# Reworking a nanobody against a cupin domain

The target is a cupin type-2 domain-containing protein from Sandaracinus amylolyticus: MLVASKKVVIKKGEGDAYWFGGVLMEIKVTGRDTGGQMAVVEMTAPANLGAAAPLHTHAGDETLYVLEGTIRVHVGDEVTELLAGSQMHIPRDTWEYYENVSNKTARVLVTYSGAASNIDQFFREAGQRATSRDVSAIPKGAADIATITQIGKKYGIEVKAAPARPQAAAPPR

The starting binder was a nanobody of 115 residues: QVQLQESGGGLVQAGGSLRLSCAVSGIDISYYNLYWYRQAPGKQRELVAIITLYGSTNYADSAKGRFTISRDNTKNTVYLQMDNLKPEDTAVYYCNAGFGFSDYWGQGTQVTVSS

Computed backbone of the complex, before any changes:
């Protein structure tokens, strides 16, 4: 039985928002709003954040559109730097992560489709409800990767432990 | 308890090199972004370098080409190689580990560069 899709209007800053790994995730469209077809989230990644999520996959497709700033996106073995106005589609079951290593805030509109459309519930469960959008309100304490991994399983997210690999520029002796 | 312990600081002449180390206990650094910050007397603390949990790096403009951040997850340690040091590099250097924003800080190590 199809659940009817509904008209939704969320003005700037009106969506429920959650801190996740130092990133602000503002829910624009829930999976429920679309009868399970898609969800839409606005991601704000502060300057010099680093990686905001571990290496992971989604069971559905993901589309990124950069509204402001830049992000560096790793998909498989490829790395792409996306500037404002850039768009990237990431197919389901593809290993990915993103990072903001720039000195500017990045804002990205992210659409999750199909089996990833319940992602809004993932952020409600794995994140911390934001009562302020100021970077000073980012929750203290390290994100617990083991807990994120367990929660992610409920939402079709596979998480991989990702030790850093030294690049060609290893420290001198 | 999480502890970050910097070492390797000291007095060096301009043009010289130092290698800072930060030994971490209480967490597995393979799950964290790692940072070096510095603070000179009377100045605000500034980011020097970042290495993400997946090995991507970035540097402050003042450090580019002279400093190299690296990590050794098997030793739970982060490093900052500092070459061609200048008097303006004189500061207390802090290591920091976080997922998102900085969550754990070391006590700092003094670097003094004489002219």
């Amino acid at each position: 039985m199809l659940v009817a899709s509904k008209k939704v209007v969320i003005k700037k800053g009106e969506g429920d928002a959650y801190w996740f790994g130092g990133v602000l995730m503002e829910i624009k469209v829930t999976g429920r709003d679309t009868g399970g077809q898609m969800a839409v989230v606005e991601m704000t990644a502060p300057a010099n954040l680093g990686a905001a999520a571990p290496l992971h996959t989604h069971a559905g497709d993901e589309t990124l559109y950069v509204l402001e700033g830049t992000i560096r996106v790793h998909v498989g073995d490829e790395v792409t730097e996306l500037l404002a106005g850039s768009q990237m589609h990431i197919p389901r079951d593809t290993w990915e992560y993103y990072e903001n290593v720039s000195n500017k805030t990045a804002r990205v509109l992210v659409t999750y489709s199909g089996a990833a459309s319940n992602i809004d519930q993932f952020f409600r469960e794995a994140g911390q409800r934001a009562t302020s959008r100021d970077v000073s309100a980012i929750p203290k304490g390290a994100a617990d990767i083991a807990t994120i991994t367990q929660i992610g399983k409920k939402y079709g997210i596979e998480v991989k432990a990702a030790p850093a690999r030294p690049q060609a520029a290893a420290p001198p002796r | 308890q999480v502890q970050l312990q910097e070492s390797g600081g000291g007095l060096v002449q301009a043009g010289g090199s130092l290698r800072l180390s930060c030994a971490v206990s209480g967490i597995d650094i393979s799950y964290y972004n790692l940072y070096w910050y510095r603070q000179a007397p009377g100045k605000q603390r500034e980011l020097v370098a970042i290495i993400t949990l997946y090995g991507s790096t970035n540097y402050a403009d003042s450090a580019k080409g002279r400093f190299t951040i690296s990590r050794d997850n098997t030793k739970n340690t982060v490093y900052l190689q500092m070459d061609n040091l200048k008097p303006e590099d004189t500061a207390v250097y802090y290591c920091n580990a976080g997922f998102g924003f900085s969550d754990y800080w070391g006590q700092g190590t003094q670097v003094t560069v004489s002219s």

In the starting model, the nanobody's three binding loops, CDR1 to CDR3, gathered around the target's loop from Asn48 to Leu55. CDR2 also reached the strand carrying the target's Tyr97 and Glu99, while CDR3 lay toward its Gly141 and the helical Ile145. Numbering is sequential along each chain and follows no antibody scheme. All structures and changes in binding described here were computed, and none was measured at the bench.

## 1. Tyrosine in place of Gly100

Gly100, in CDR3, only grazed the target's Gly21, Gly22, Leu49 and Ala51. Set against the starting design, the tyrosine variant was predicted to be an equivalent binder, and it was not kept. The ring settled among the target's Phe20, Gly21, Ala53, Pro54, Ala143, Ile145 and Ile148. Why so much new contact brought no gain was unclear.

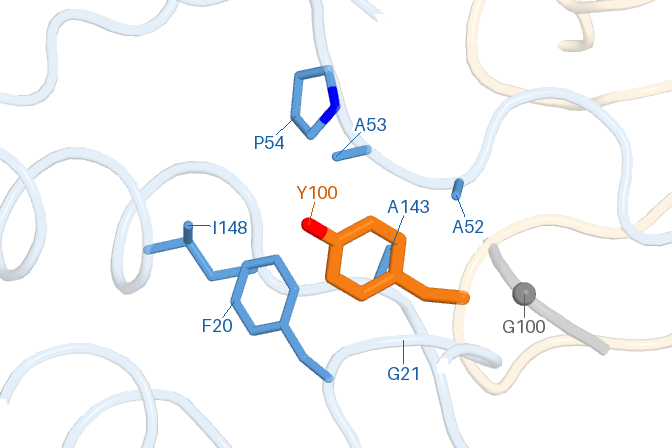
Tyrosine in place of Gly100 near the target's Phe20, Pro54 and Ile148, with the old residue in gray, the new side chain in orange and target residues in blue. Throughout, dashed lines are the polar contacts of just the one model drawn; the text goes by what most predictions agree on, which may be fewer bonds.

## 2. Leucine in place of Phe99

The neighbouring Phe99 rested on the target's Ala52, Ala53, Pro54 and Ile145. With leucine here, predicted binding was better, and this became the best design so far. Leu99 kept those partners and added the target's Ala51, while the pose shifted and the binder's Phe101 reached the target's Phe20. The smaller hydrophobic side chain probably let CDR3 seat more comfortably.

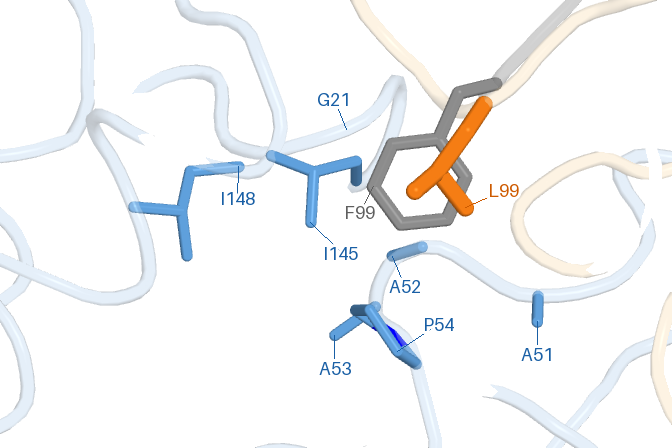
Leucine in place of Phe99, with the target's Ala51 to Pro54 and Ile145.

## 3. Isoleucine in place of Leu53

Leu53, in CDR2, was now in only light contact with the target's Ala51 and Tyr97. After this replacement the nanobody was expected to bind about as strongly as before, so leucine stayed. In a shifted pose, Ile53 lay against the target's Ala51, Tyr97 and Ala162, and its backbone hydrogen-bonded to Tyr97. Either aliphatic shape seemed acceptable here.

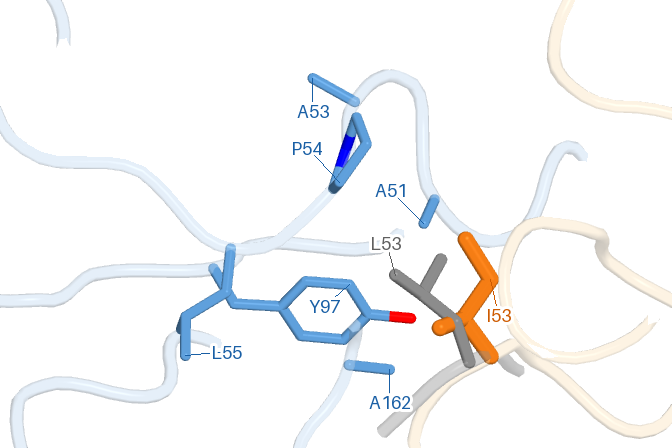
Isoleucine in place of Leu53, with the target's Ala51, Tyr97 and Ala162.

## 4. Aspartate in place of Ser56

Ser56, in CDR2, hydrogen-bonded to the target's Glu99 and touched its Val101. By prediction, the aspartate variant should bind far less tightly than the best design so far. It could not be placed reliably on the target. Most likely, exchanging a hydroxyl donor for a carboxylate both broke the bond to Glu99 and set two negative charges side by side.

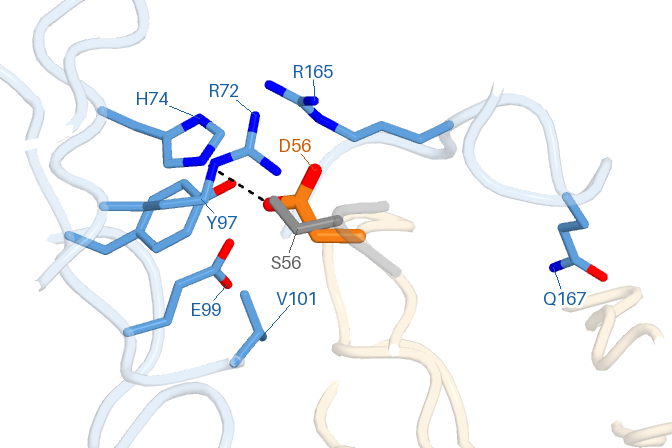
Aspartate in place of Ser56, with the target's Arg72, Glu99 and Val101.

## 5. Proline in place of Thr52

Thr52, also in CDR2, sat against the same target Glu99 and hydrogen-bonded to it. For modelled binding, proline was severely detrimental, and no dependable pose emerged. Proline has neither a hydroxyl nor a backbone NH to donate, and its ring restricts the main chain, so it may have cost both the bond and the loop's shape.

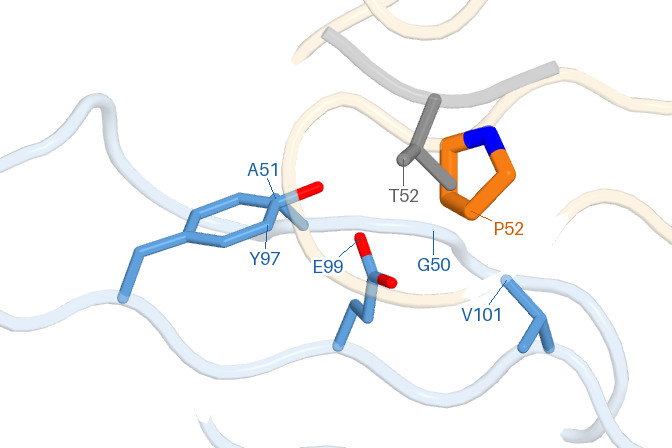
Proline in place of Thr52, laid onto the earlier design's pose, with the target's Gly50, Ala51 and Glu99.

## 6. Tyrosine in place of Gly100, alongside Leu99

In the design carrying Leu99, Gly100 merely brushed the target's Gly21, Gly22 and Ala51. Tyrosine appeared to leave predicted affinity higher, and this variant became the best design so far.

The ring nestled among the target's Phe20, Ala53, Pro54, Ile145 and Ile148. Elsewhere, the binder's Tyr54 gained contact with the target's Pro54 and Leu55, though Leu99 lost the target's Ala51. Since the same replacement had been neutral beside Phe99, I suspect that tyrosine needed the smaller neighbour to profit from this hydrophobic pocket.

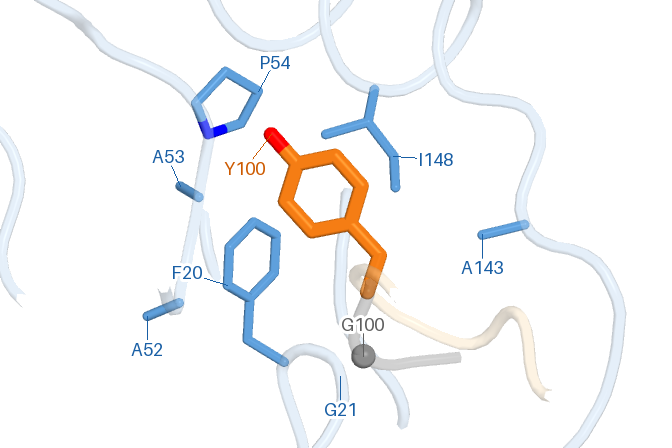
Tyrosine in place of Gly100, with the target's Phe20, Ala53, Pro54 and Ile148.

## 7. Phenylalanine in place of Leu53

Leu53 now leaned on the target's Ala51. Against the best design so far, the phenylalanine variant was a much weaker binder in the prediction, with no trustworthy pose. Given that isoleucine had been tolerated earlier, the trouble was probably the size and rigidity of the ring.

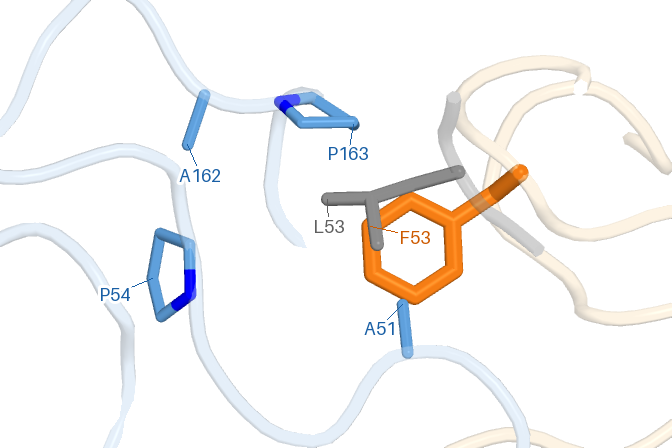
Phenylalanine in place of Leu53, with the target's Ala51, Pro54 and Ala162.

## 8. Methionine in place of Asn58

Asn58, in CDR2, hydrogen-bonded to the target's Asn48 and Asn103 and to the backbone of its Val101, against which it also rested. With methionine, computed binding was far worse, and the placement of the nanobody became uncertain. An amide both donates and accepts hydrogen bonds, and a largely nonpolar side chain presumably could not sustain that network.

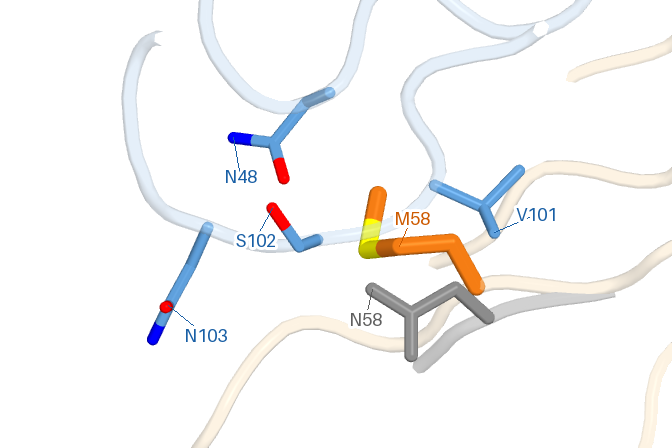
Methionine in place of Asn58, with the target's Asn48, Val101 and Asn103.

## 9. Tryptophan in place of Leu99

Leu99 was in contact with the target's Ala53, Pro54 and Ile145. Following this replacement, the nanobody was predicted to bind much more weakly.

Trp99 met the same residues, but the binder's Tyr100 lost the target's Ala53, and Phe101 lost the target's Trp19 and Phe20. New hydrogen bonds from the binder's Asn33 and Tyr35 to the target backbone did not make up for it. The indole probably pushed its neighbours out of position, consistent with leucine having outdone phenylalanine.

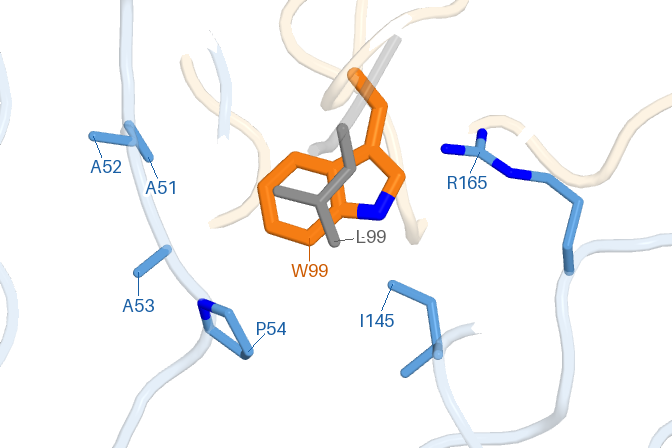
Tryptophan in place of Leu99, with the target's Ala53, Pro54 and Ile145.

## 10. Glycine in place of Ser102

Ser102, in CDR3, made a main-chain hydrogen bond with the backbone of the target's Gly141. The glycine variant was expected to bind far less tightly than the best design so far. The pose moved and Gly102 held no lasting contact; the binder's Leu99 left the target's Pro54, and Tyr100 left the target's Phe20 and Ala53. Glycine can make the same backbone bond, so added flexibility was the likelier cause.

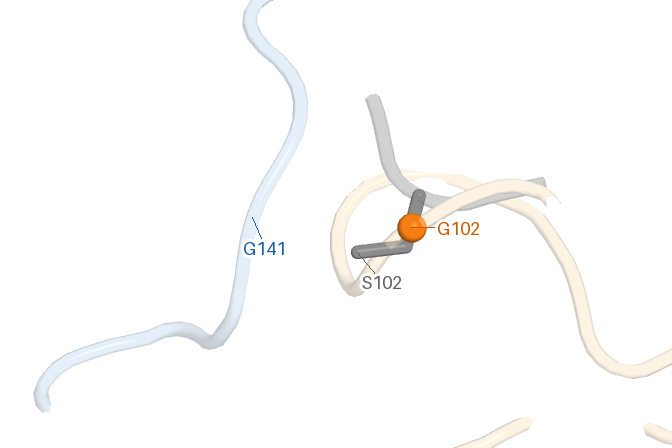
Glycine in place of Ser102, with the old binder laid onto the new pose near the target's Gly141.

## 11. Glutamine in place of Phe101

Phe101, in CDR3, was surrounded by the target's Trp19, Phe20, Gly21, Gly127, Gln128 and Pro139, and its backbone bonded to that of the target's Gly141. Glutamine was strongly detrimental to predicted binding. In the altered pose, Gln101 reached only the target's Ile138, and the binder's Leu99 and Tyr100 each lost a hydrophobic partner. A flexible polar side chain was apparently a poor anchor for this largely nonpolar recess.

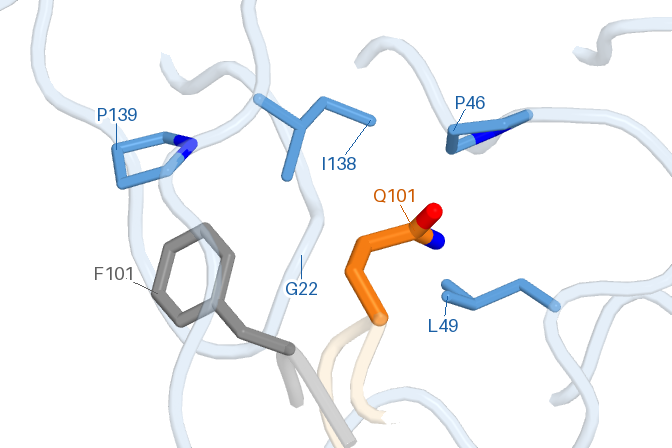
Glutamine in place of Phe101, with the old binder laid onto the new pose near the target's Ile138 and Pro139.

## 12. Asparagine in place of Gly55

Gly55, in CDR2, had no persistent contact with the target. Asparagine seemed to leave the modelled affinity about where it was, and was not carried forward. Asn55 found no steady partner either. Asparagine accommodates many of the turn conformations open to glycine, which may explain the tolerance.

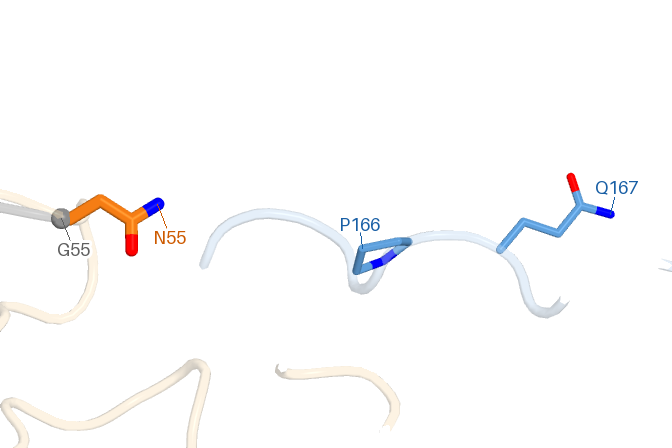
Asparagine in place of Gly55, with the target's Pro166 and Gln167.

## 13. Tryptophan in place of Tyr32

Tyr32, in CDR1, lay against the target's Ile145. Compared with the best design so far, the tryptophan variant was predicted to be a far weaker binder, and it had no well-defined pose. The larger ring system may have crowded this spot, which the binder's Leu99 and Tyr100 also approached.

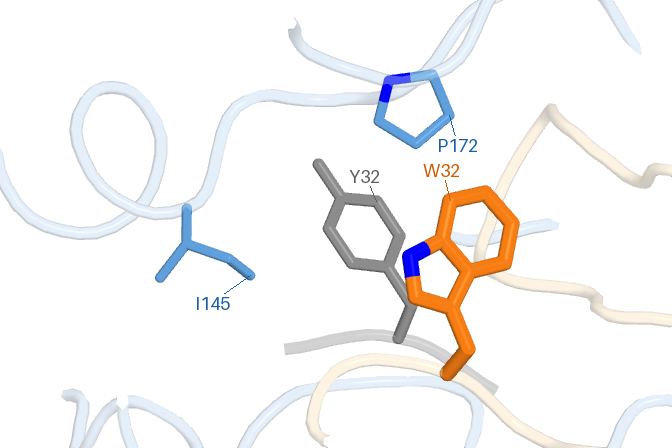
Tryptophan in place of Tyr32, with the target's Ile145 and Pro172.

## 14. Glutamine in place of Tyr54

Tyr54, in CDR2, covered the target's Pro54, Leu55 and Tyr97 and hydrogen-bonded to the backbone of Leu55. With glutamine, predicted binding was much worse, and the model gave no reliable arrangement of the pair. Glutamine can form hydrogen bonds, but it probably could not replace a broad aromatic face against this hydrophobic patch.

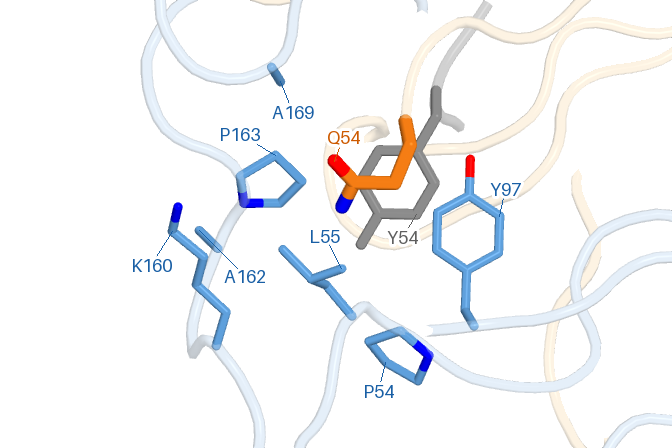
Glutamine in place of Tyr54, with the target's Pro54, Leu55 and Tyr97.

## 15. Tyrosine in place of Phe101

Phe101 occupied the recess running from the target's Trp19 and Phe20 to its Gln128 and Pro139. With a hydroxyl added to the ring, the nanobody was expected to bind more weakly, though the loss was smaller than with glutamine. Tyr101 kept the backbone bond to the target's Gly141, but lay along Pro139, Ala142 and Ala143, having left Trp19 and Phe20. The recess may have had no room or partner for the hydroxyl.

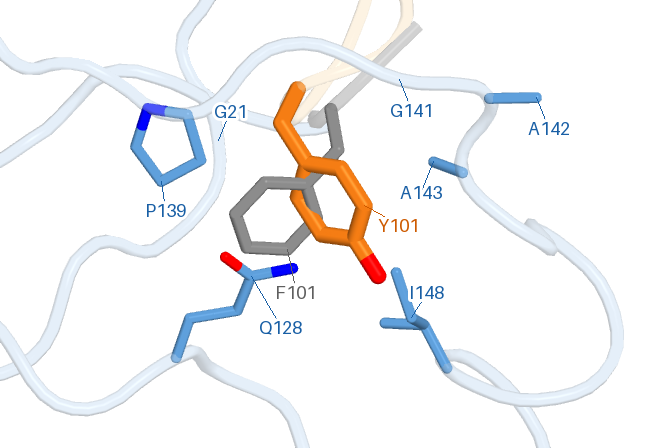
Tyrosine in place of Phe101, with the target's Pro139, Gly141, Ala142 and Ala143.

## 16. Arginine in place of Gly98

Gly98, near the start of CDR3, made no regular contact with the target. According to the model, the arginine variant should bind more tightly, and it became the best design so far. Arg98 had no steady target partner either, so the contacts do not explain the gain. Replacing glycine may have stiffened the base of the loop, but that is conjecture.

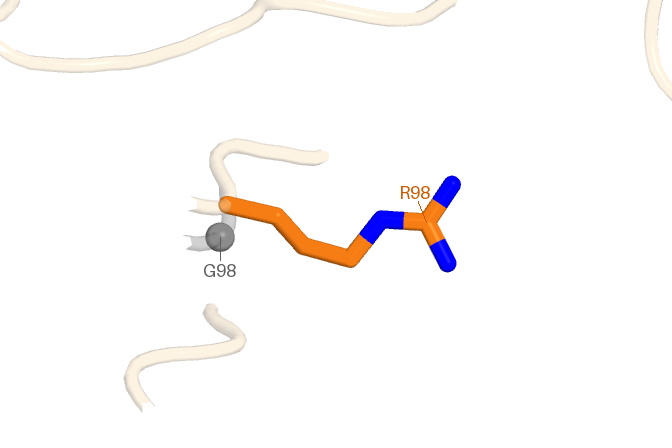
Arginine in place of Gly98, with no target residue close enough to be drawn.

## 17. Alanine in place of Tyr100

Tyr100 sat among the target's Phe20, Ala53, Pro54, Ile145 and Ile148. Alanine was highly detrimental to computed binding. Its methyl only skimmed the target's Gly21, Gly22, Ala52 and Ile148, while the binder's Tyr32 lost the target's Ile145 and Tyr54 lost the target's Leu55. Emptying the pocket seems to have loosened the other loops too.

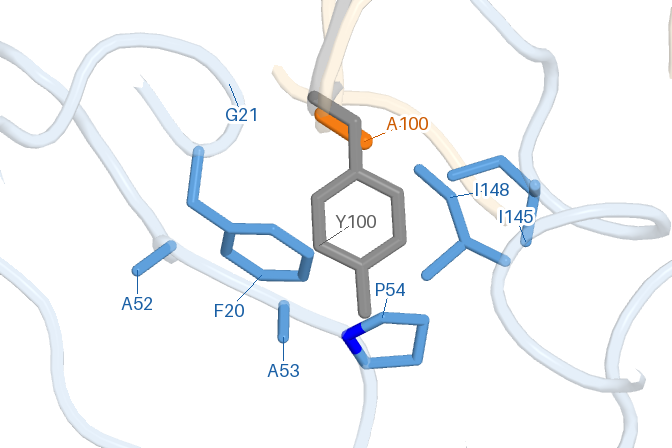
Alanine in place of Tyr100, with the target's Phe20, Gly21, Ala52 and Ile148.

## 18. Arginine in place of Tyr100

Here a long, charged side chain replaced the ring lying between the target's Phe20, Pro54 and Ile148. It appeared to leave predicted affinity far lower, and no convincing pose was found. Length alone was apparently not enough, perhaps because burying a charge among nonpolar residues is costly.

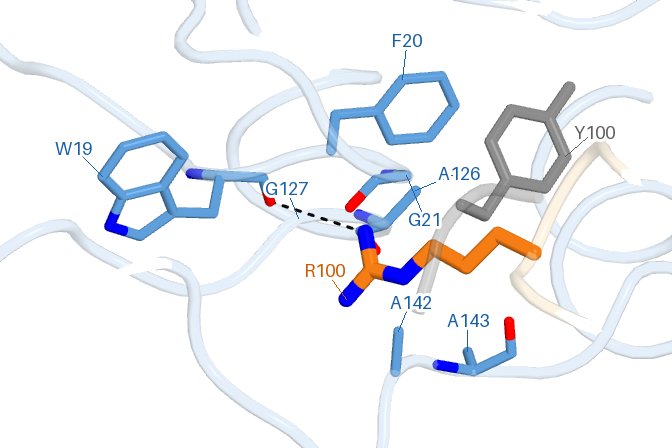
Arginine in place of Tyr100, with the target's Trp19, Phe20, Gly21 and Ala143.

## What this target wants from a binder

The best design overall carried Arg98, Leu99 and Tyr100. It was predicted to bind far better than the starting nanobody, with a confidently modelled interface.

Its sequence was: QVQLQESGGGLVQAGGSLRLSCAVSGIDISYYNLYWYRQAPGKQRELVAIITLYGSTNYADSAKGRFTISRDNTKNTVYLQMDNLKPEDTAVYYCNARLYFSDYWGQGTQVTVSS

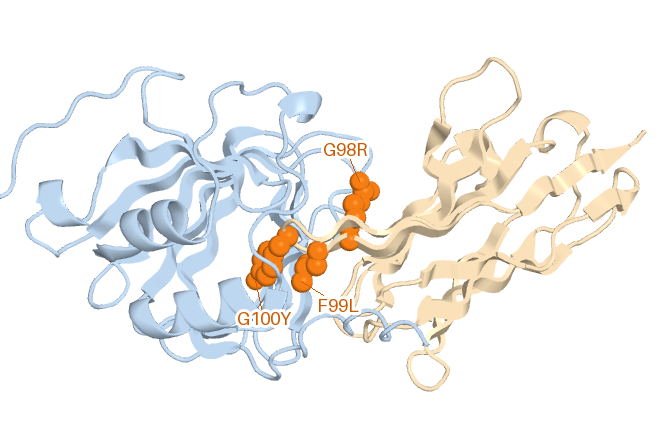
The final complex, with the target in pale blue, the binder in pale orange and the side chains that differ from the start as orange spheres.

In CDR3, the predictions favor a closely fitted hydrophobic group: leucine at 99 against the target's Pro54 and Ile145, tyrosine at 100 between its Phe20 and Ile148, and phenylalanine at 101 beside its Trp19. On either side, they prefer Arg98 and Ser102 to glycine, possibly because these steady the loop.

In CDR2, they favor an aromatic Tyr54 over the target's Pro54, Leu55 and Tyr97, small hydroxyl donors at 52 and 56 for its Glu99, and an amide at 58 for its Asn48, Asn103 and Val101 backbone. Binder position 53 accepted leucine or isoleucine, and 55 glycine or asparagine. In CDR1, Tyr32 suited the target's Ile145.

The predictions argue against extra bulk at binder positions 32, 53 and 99, a tiny or charged side chain at 100, and added polarity at 101. They also disfavor losing the ring at 54, proline at 52, methionine at 58, and an acid facing the target's Glu99.